Substitutions in a nanobody modelled against a Colicin D C-terminal domain-containing protein

The target was a Colicin D C-terminal domain-containing protein from unclassified Microcoleaceae, possibly a single domain of it.

Target sequence: MNFRKKSTPKKSKIIKSGKKCITKSGKKSRKHIKQSIKKRIYFQNKQLQEKFKHASDFGIQESWSLQNLTKFQIAIENHLQSSTTKVRRGTFRRMPVVHYFDPQTALNVFSDDKGYFISGWKLKENQLKAIIDTGNIGGG

Starting nanobody, numbered sequentially along the chain: QVQLVESGGGLVQAGGSLRLSCAASGFTIKTNIMAWYRQAPGKEREWVAAISPDGSETKYADSVKGRFTISRDNAKNTVYLQMNSLKPEDTAVYYCYVLGGGGYWGQGTQVTVSA

All structures and binding changes described here were computed, and none was observed experimentally.

Round 1. With the starting nanobody as template, A50V replaced a CDR2 alanine that lay against the target's Leu66. The variant ranked better and became the template. Val50 met the same leucine, while binder Lys59 lost contact with it. The branched side chain probably covered this hydrophobic helix residue more fully than a methyl group could.

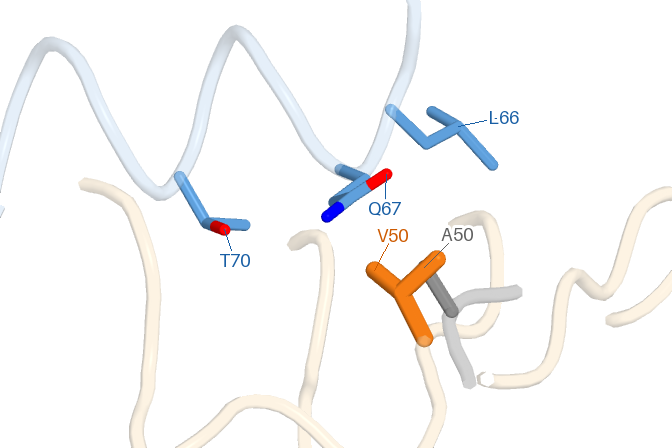
A50V with target Leu66, Gln67 and Thr70; close-ups show the old side chain in gray, the new one in orange and target residues in blue. Only one of the repeated predictions is pictured each time, with dashes for its possible hydrogen bonds; the text counts only contacts that most of the models share.

Round 2. G100Y altered a CDR3 glycine whose backbone hydrogen-bonded to target Gln73. The calculation strongly disfavored it, and the template was kept. Tyr100 lacked that bond and only grazed target Phe43. Binder Leu99 also lost target Leu48, and binder Tyr104 lost target Arg40, suggesting that the ring disturbed the surrounding loop.

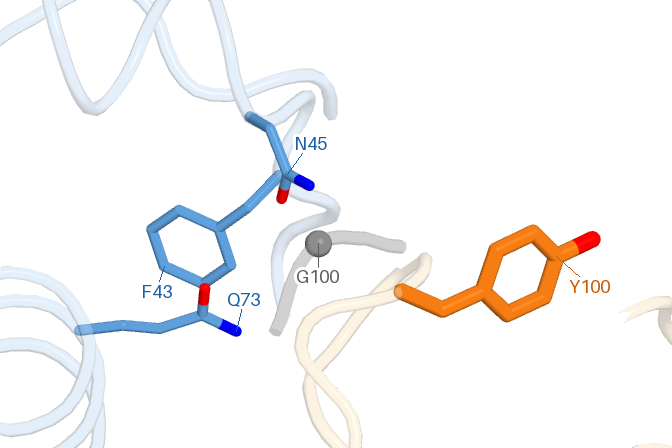
G100Y with target Phe43, Asn45 and Gln73.

Round 3. E57K reversed the charge of a CDR2 residue resting on target Leu66. It was predicted to be tolerated, ranking about level with the template, and was not adopted. Lys57 hardly reached the leucine, so neither this contact nor the sign of the charge appeared to matter much.

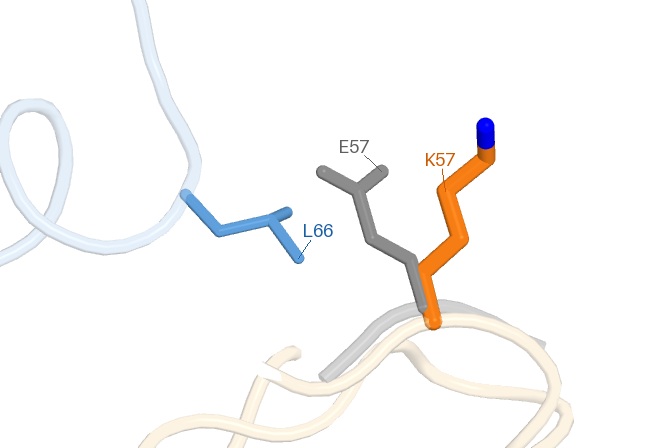
E57K with target Leu66.

Round 4. S52L+G101N changed a CDR2 serine that brushed target Leu66 and a CDR3 glycine whose backbone hydrogen-bonded to that of target Phe43. The pair ranked worse and was dropped. In a shifted pose, Asn101 kept the backbone bond and Leu52 settled against Leu66, but binder Ile33 lost its hold there. One hydrophobic contact may simply have displaced another, though either substitution could have caused the decline.

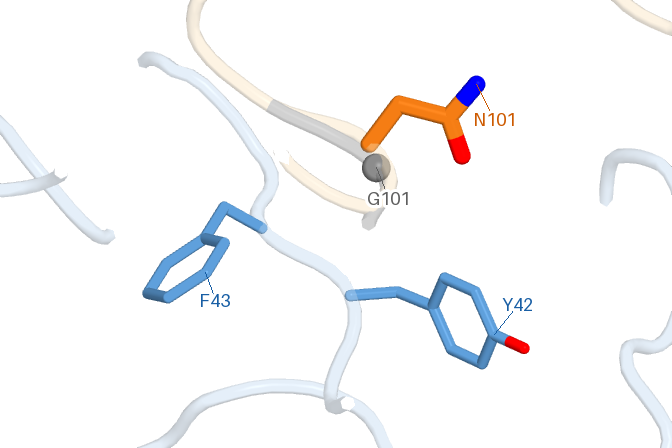
G101N with target Tyr42 and Phe43, the old binder superimposed on the new pose.

Round 5. A35I+Y104N replaced a CDR1 alanine in marginal contact with target Thr70 and a CDR3 tyrosine lying against target Arg40. The combination was predicted to be severely damaging and was discarded. No reliable binding arrangement emerged, leaving no contacts to interpret. Isoleucine may have been too bulky at position 35, but it was never tested alone.

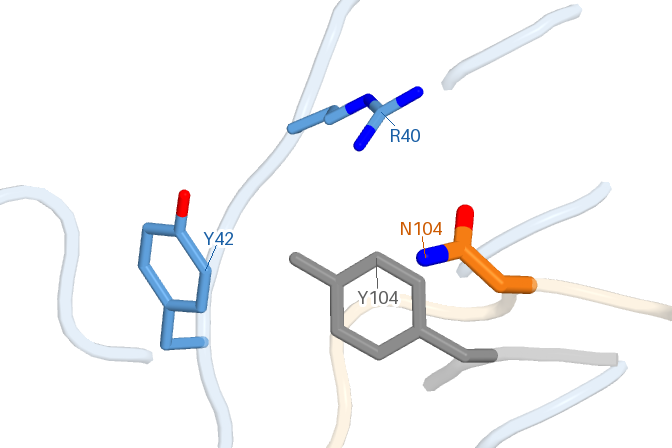
Y104N with target Arg40 and Tyr42.

Round 6. G103A added a methyl group to a CDR3 residue that only skimmed target Arg40, Gln73 and Glu77. It was expected to enhance affinity and entered the template. Ala103 nestled against target Phe43, Gln73 and Glu77. In addition, binder Tyr97 gained contact with target Thr70, and the backbone of binder Val98 bonded to Gln73. The methyl probably filled a small gap, and may have steadied a glycine-rich loop.

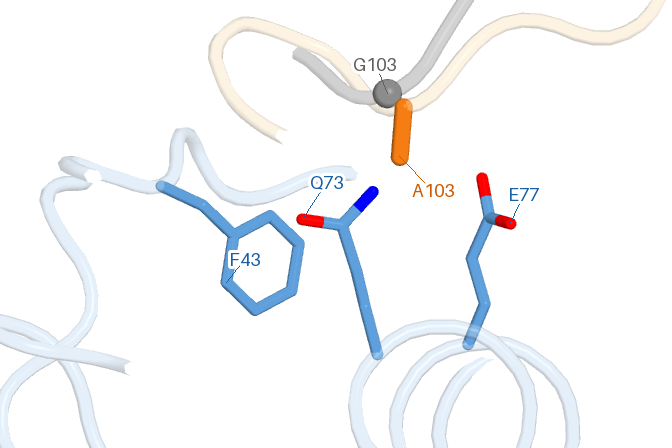
G103A with target Phe43, Gln73 and Glu77.

Round 7. L99I+G102Y changed two CDR3 residues. Leu99 had touched target Leu48, Leu69, Thr70 and Gln73, and the Gly102 backbone had hydrogen-bonded to target Arg40. The variant was superior by the score, and both substitutions were carried forward. The pose moved, with Ile99 retaining Thr70 and Gln73 and Tyr102 lying along the target's Arg40, Ile41 and Tyr42. Binder Ala103 left target Phe43 and Gln73 but made a backbone bond to Arg40, while binder Tyr97 pressed against Gln73. An aromatic ring plausibly suited the broad surface of this target loop, although its contribution could not be separated from the isoleucine's.

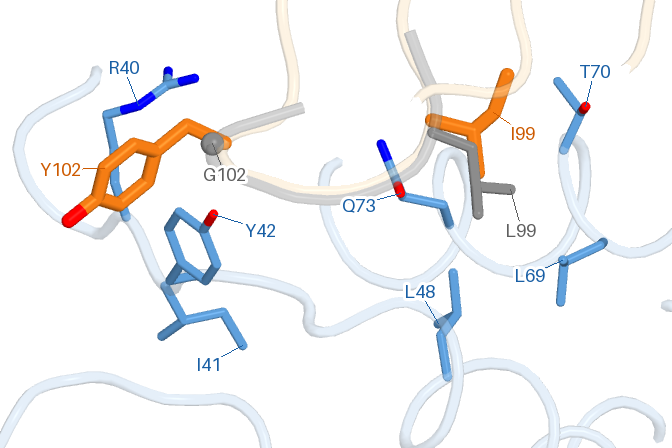
L99I+G102Y with target Arg40, Ile41, Tyr42, Leu48, Leu69, Thr70 and Gln73.

Round 8. I99K put a positive charge in place of the isoleucine contacting target Thr70 and Gln73. It ranked far worse, so Ile99 stayed. Lys99 hydrogen-bonded to target Asn45 and Gln73 and lay against Leu69 and Thr70. However, the pose shifted, binder Thr31 lost its backbone bond to Asn45, and binder Tyr97 disengaged from Gln73. The new bonds apparently came at the expense of existing ones, and partly burying a charge beside leucine was probably costly.

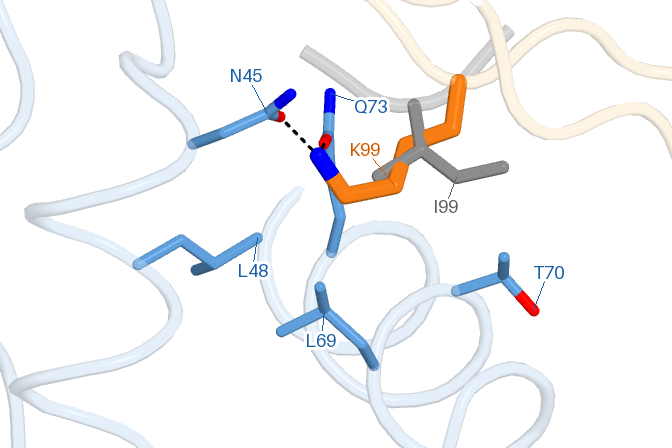
I99K with target Asn45, Leu48, Leu69, Thr70 and Gln73.

Round 9. G100E placed an acidic side chain on the glycine whose backbone bonded to target Gln73. It was expected to reduce affinity and was set aside. Glu100 preserved that bond, touched target Phe43 and hydrogen-bonded to the backbone of target Lys46. Yet the binder moved, and its Thr31 lost the bond to target Asn45. Together with round 2, this suggested that a sizeable side chain here could not fit without disrupting other contacts.

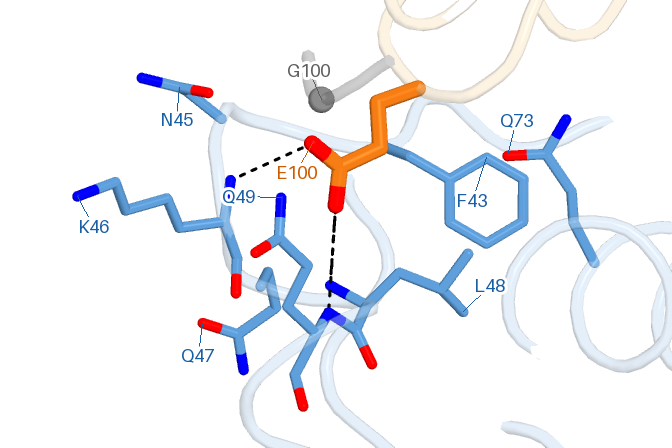
G100E with target Phe43, Asn45, Lys46, Gln47, Leu48, Gln49 and Gln73.

Round 10. Y104Q exchanged the CDR3 tyrosine resting on target Arg40 for a smaller polar residue. The calculation favored this variant, which became the template. Gln104 scarcely touched the arginine, and in the shifted pose binder Ala103 lost its backbone bond to it. These contacts did not explain the gain, but they indicated that the ring at position 104 was dispensable in this template.

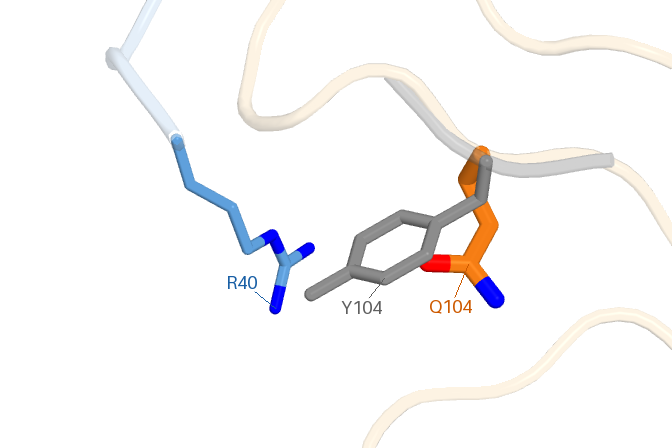
Y104Q with target Arg40.

Round 11. G101M replaced the glycine that paired, backbone to backbone, with target Phe43. The result was far inferior by the score and was rejected. The pose changed and the pairing disappeared, leaving Met101 only grazing Phe43, while binder Tyr102 lost target Ile41. Methionine probably hindered the close approach of the two backbones, which asparagine had still permitted in round 4.

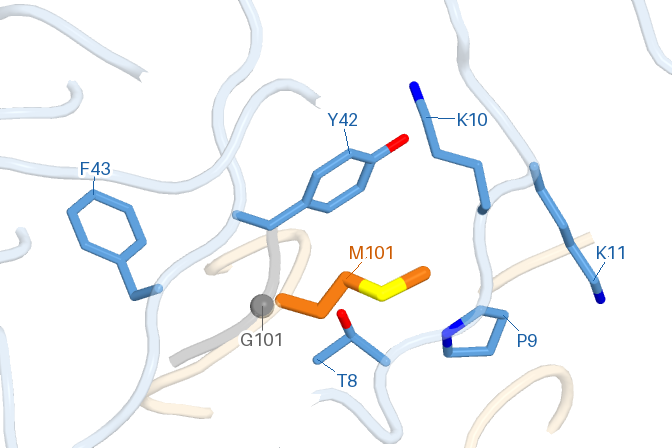
G101M with target Thr8, Pro9, Lys10, Lys11, Tyr42 and Phe43, the old binder superimposed on the new pose.

Round 12. I99L+Y102R restored leucine where Ile99 now contacted target Leu69 and Thr70, and replaced the tyrosine spanning target Arg40, Ile41 and Tyr42. The pair ranked worse and was not kept. Leu99 additionally reached target Asn45, Leu48 and Gln73, and binder Ala103 regained Gln73. Arg102 still lay against Arg40 and Tyr42, but lost Ile41 and brought its positive charge near that of Arg40. Repulsion may have outweighed the extra packing, though neither substitution was isolated.

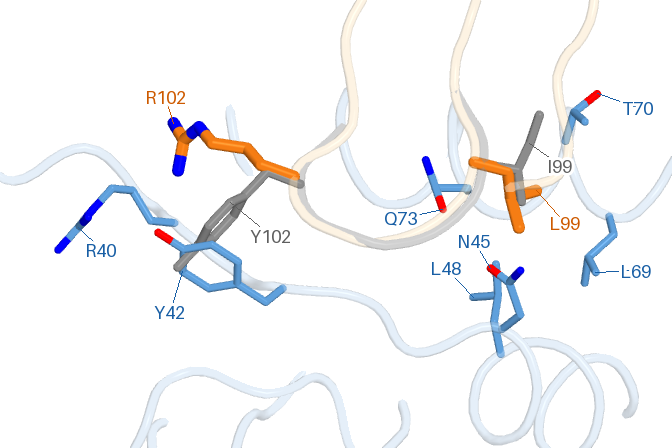
I99L+Y102R with target Arg40, Tyr42, Asn45, Leu48, Leu69, Thr70 and Gln73.

Round 13. V50T swapped a methyl for a hydroxyl on the CDR2 valine contacting target Leu66. It was disfavored by the calculation, and valine remained. Thr50 still met the leucine. Binder Tyr37 and Tyr97 now leaned on target Thr70, but the framework residue Tyr37 lost its hydrogen bond to it. Since valine and threonine are similar in shape, the comparison pointed to a preference for a nonpolar surface beside Leu66.

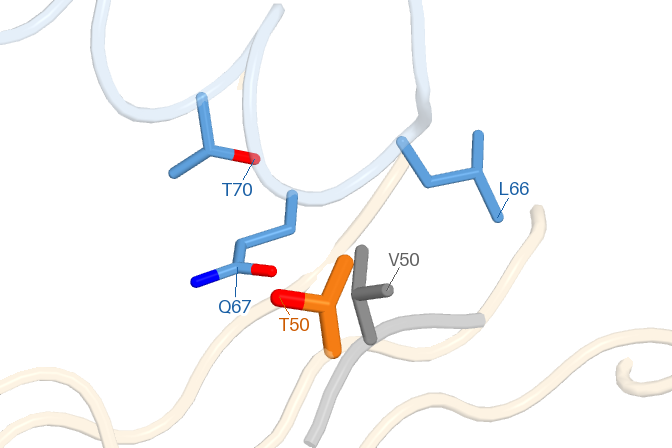
V50T with target Leu66, Gln67 and Thr70.

Round 14. I99F+G101Q enlarged both the isoleucine against target Leu69 and Thr70 and the glycine bonded to the backbone of target Phe43. It was predicted to be highly damaging, and the template stood. The model found no convincing placement for the binder. Crowding in CDR3 was a plausible cause, consistent with round 11, but could not be assigned to either residue.

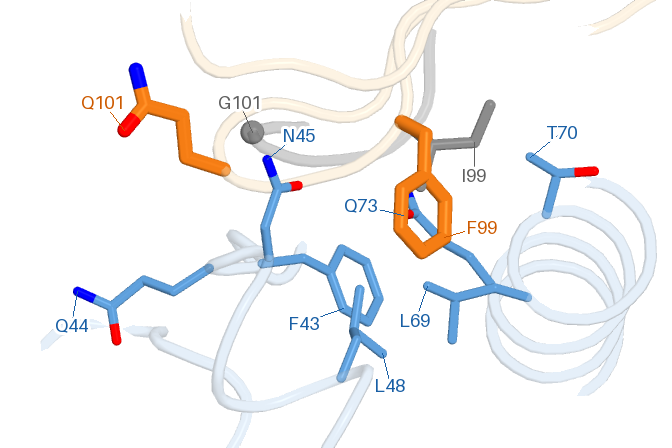
I99F+G101Q with target Phe43, Gln44, Asn45, Leu48, Leu69, Thr70 and Gln73.

Round 15. A103N+Q104D replaced the alanine against target Glu77 and the glutamine at the fringe of target Arg40. The variant was inferior by the score and was not adopted. In a shifted pose, Asp104 formed salt bridges with target Lys38 and Arg40. Binder Tyr37 and Tyr97 gained contact with target Thr70, and Tyr97 bonded to Glu77. Asn103, however, made only glancing contacts with target Arg4, Arg40, Gln73 and Glu77. Losing alanine's close fit may have offset the gains, but the two substitutions' effects remained unresolved.

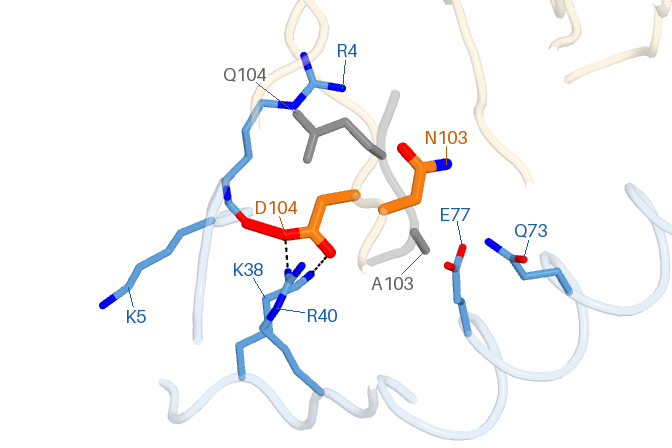
A103N+Q104D with target Arg4, Lys5, Lys38, Arg40, Gln73 and Glu77.

The best design was the template from round 10, carrying A50V+L99I+G102Y+G103A+Y104Q. It ranked far better than the starting nanobody, and its interface was predicted with confidence.

Final sequence: QVQLVESGGGLVQAGGSLRLSCAASGFTIKTNIMAWYRQAPGKEREWVAVISPDGSETKYADSVKGRFTISRDNAKNTVYLQMNSLKPEDTAVYYCYVIGGYAQWGQGTQVTVSA

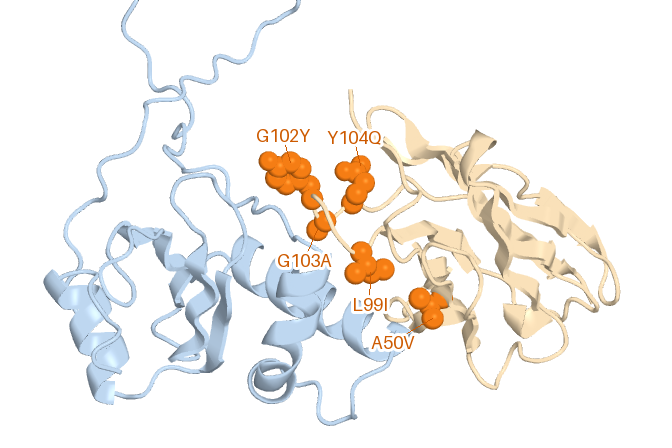
The final complex, with the target in pale blue, the binder in pale orange and side chains that differ from the start as orange spheres.

Along the target helix from Leu66 to Glu77, the predictions favored compact nonpolar side chains on the binder: valine at 50 against Leu66, flanked by Ile33, and alanine at 103 against Glu77. Position 99, facing target Leu69 and Thr70, accommodated leucine or isoleucine. The binder's aromatic residues Tyr37, Trp47, Tyr97 and Trp105 also lined this helix, but were never varied.

At the neighboring target loop, the predictions favored glycines at binder positions 100 and 101, whose backbones bonded to target Gln73 and Phe43, respectively. Tyrosine at 102, adopted together with Ile99, covered target Arg40 to Tyr42. Glutamine ranked above tyrosine at 104, and position 57 accepted either charge.

The calculations argued against bulky side chains at 100 or 101, a hydroxyl at 50, lysine at 99 and, less certainly, a positive charge at 102 beside target Arg40. Added hydrogen bonds or salt bridges did not ensure a better rank. The target appeared to prefer close nonpolar packing with the CDR3 backbone bonds at 100 and 101 left intact.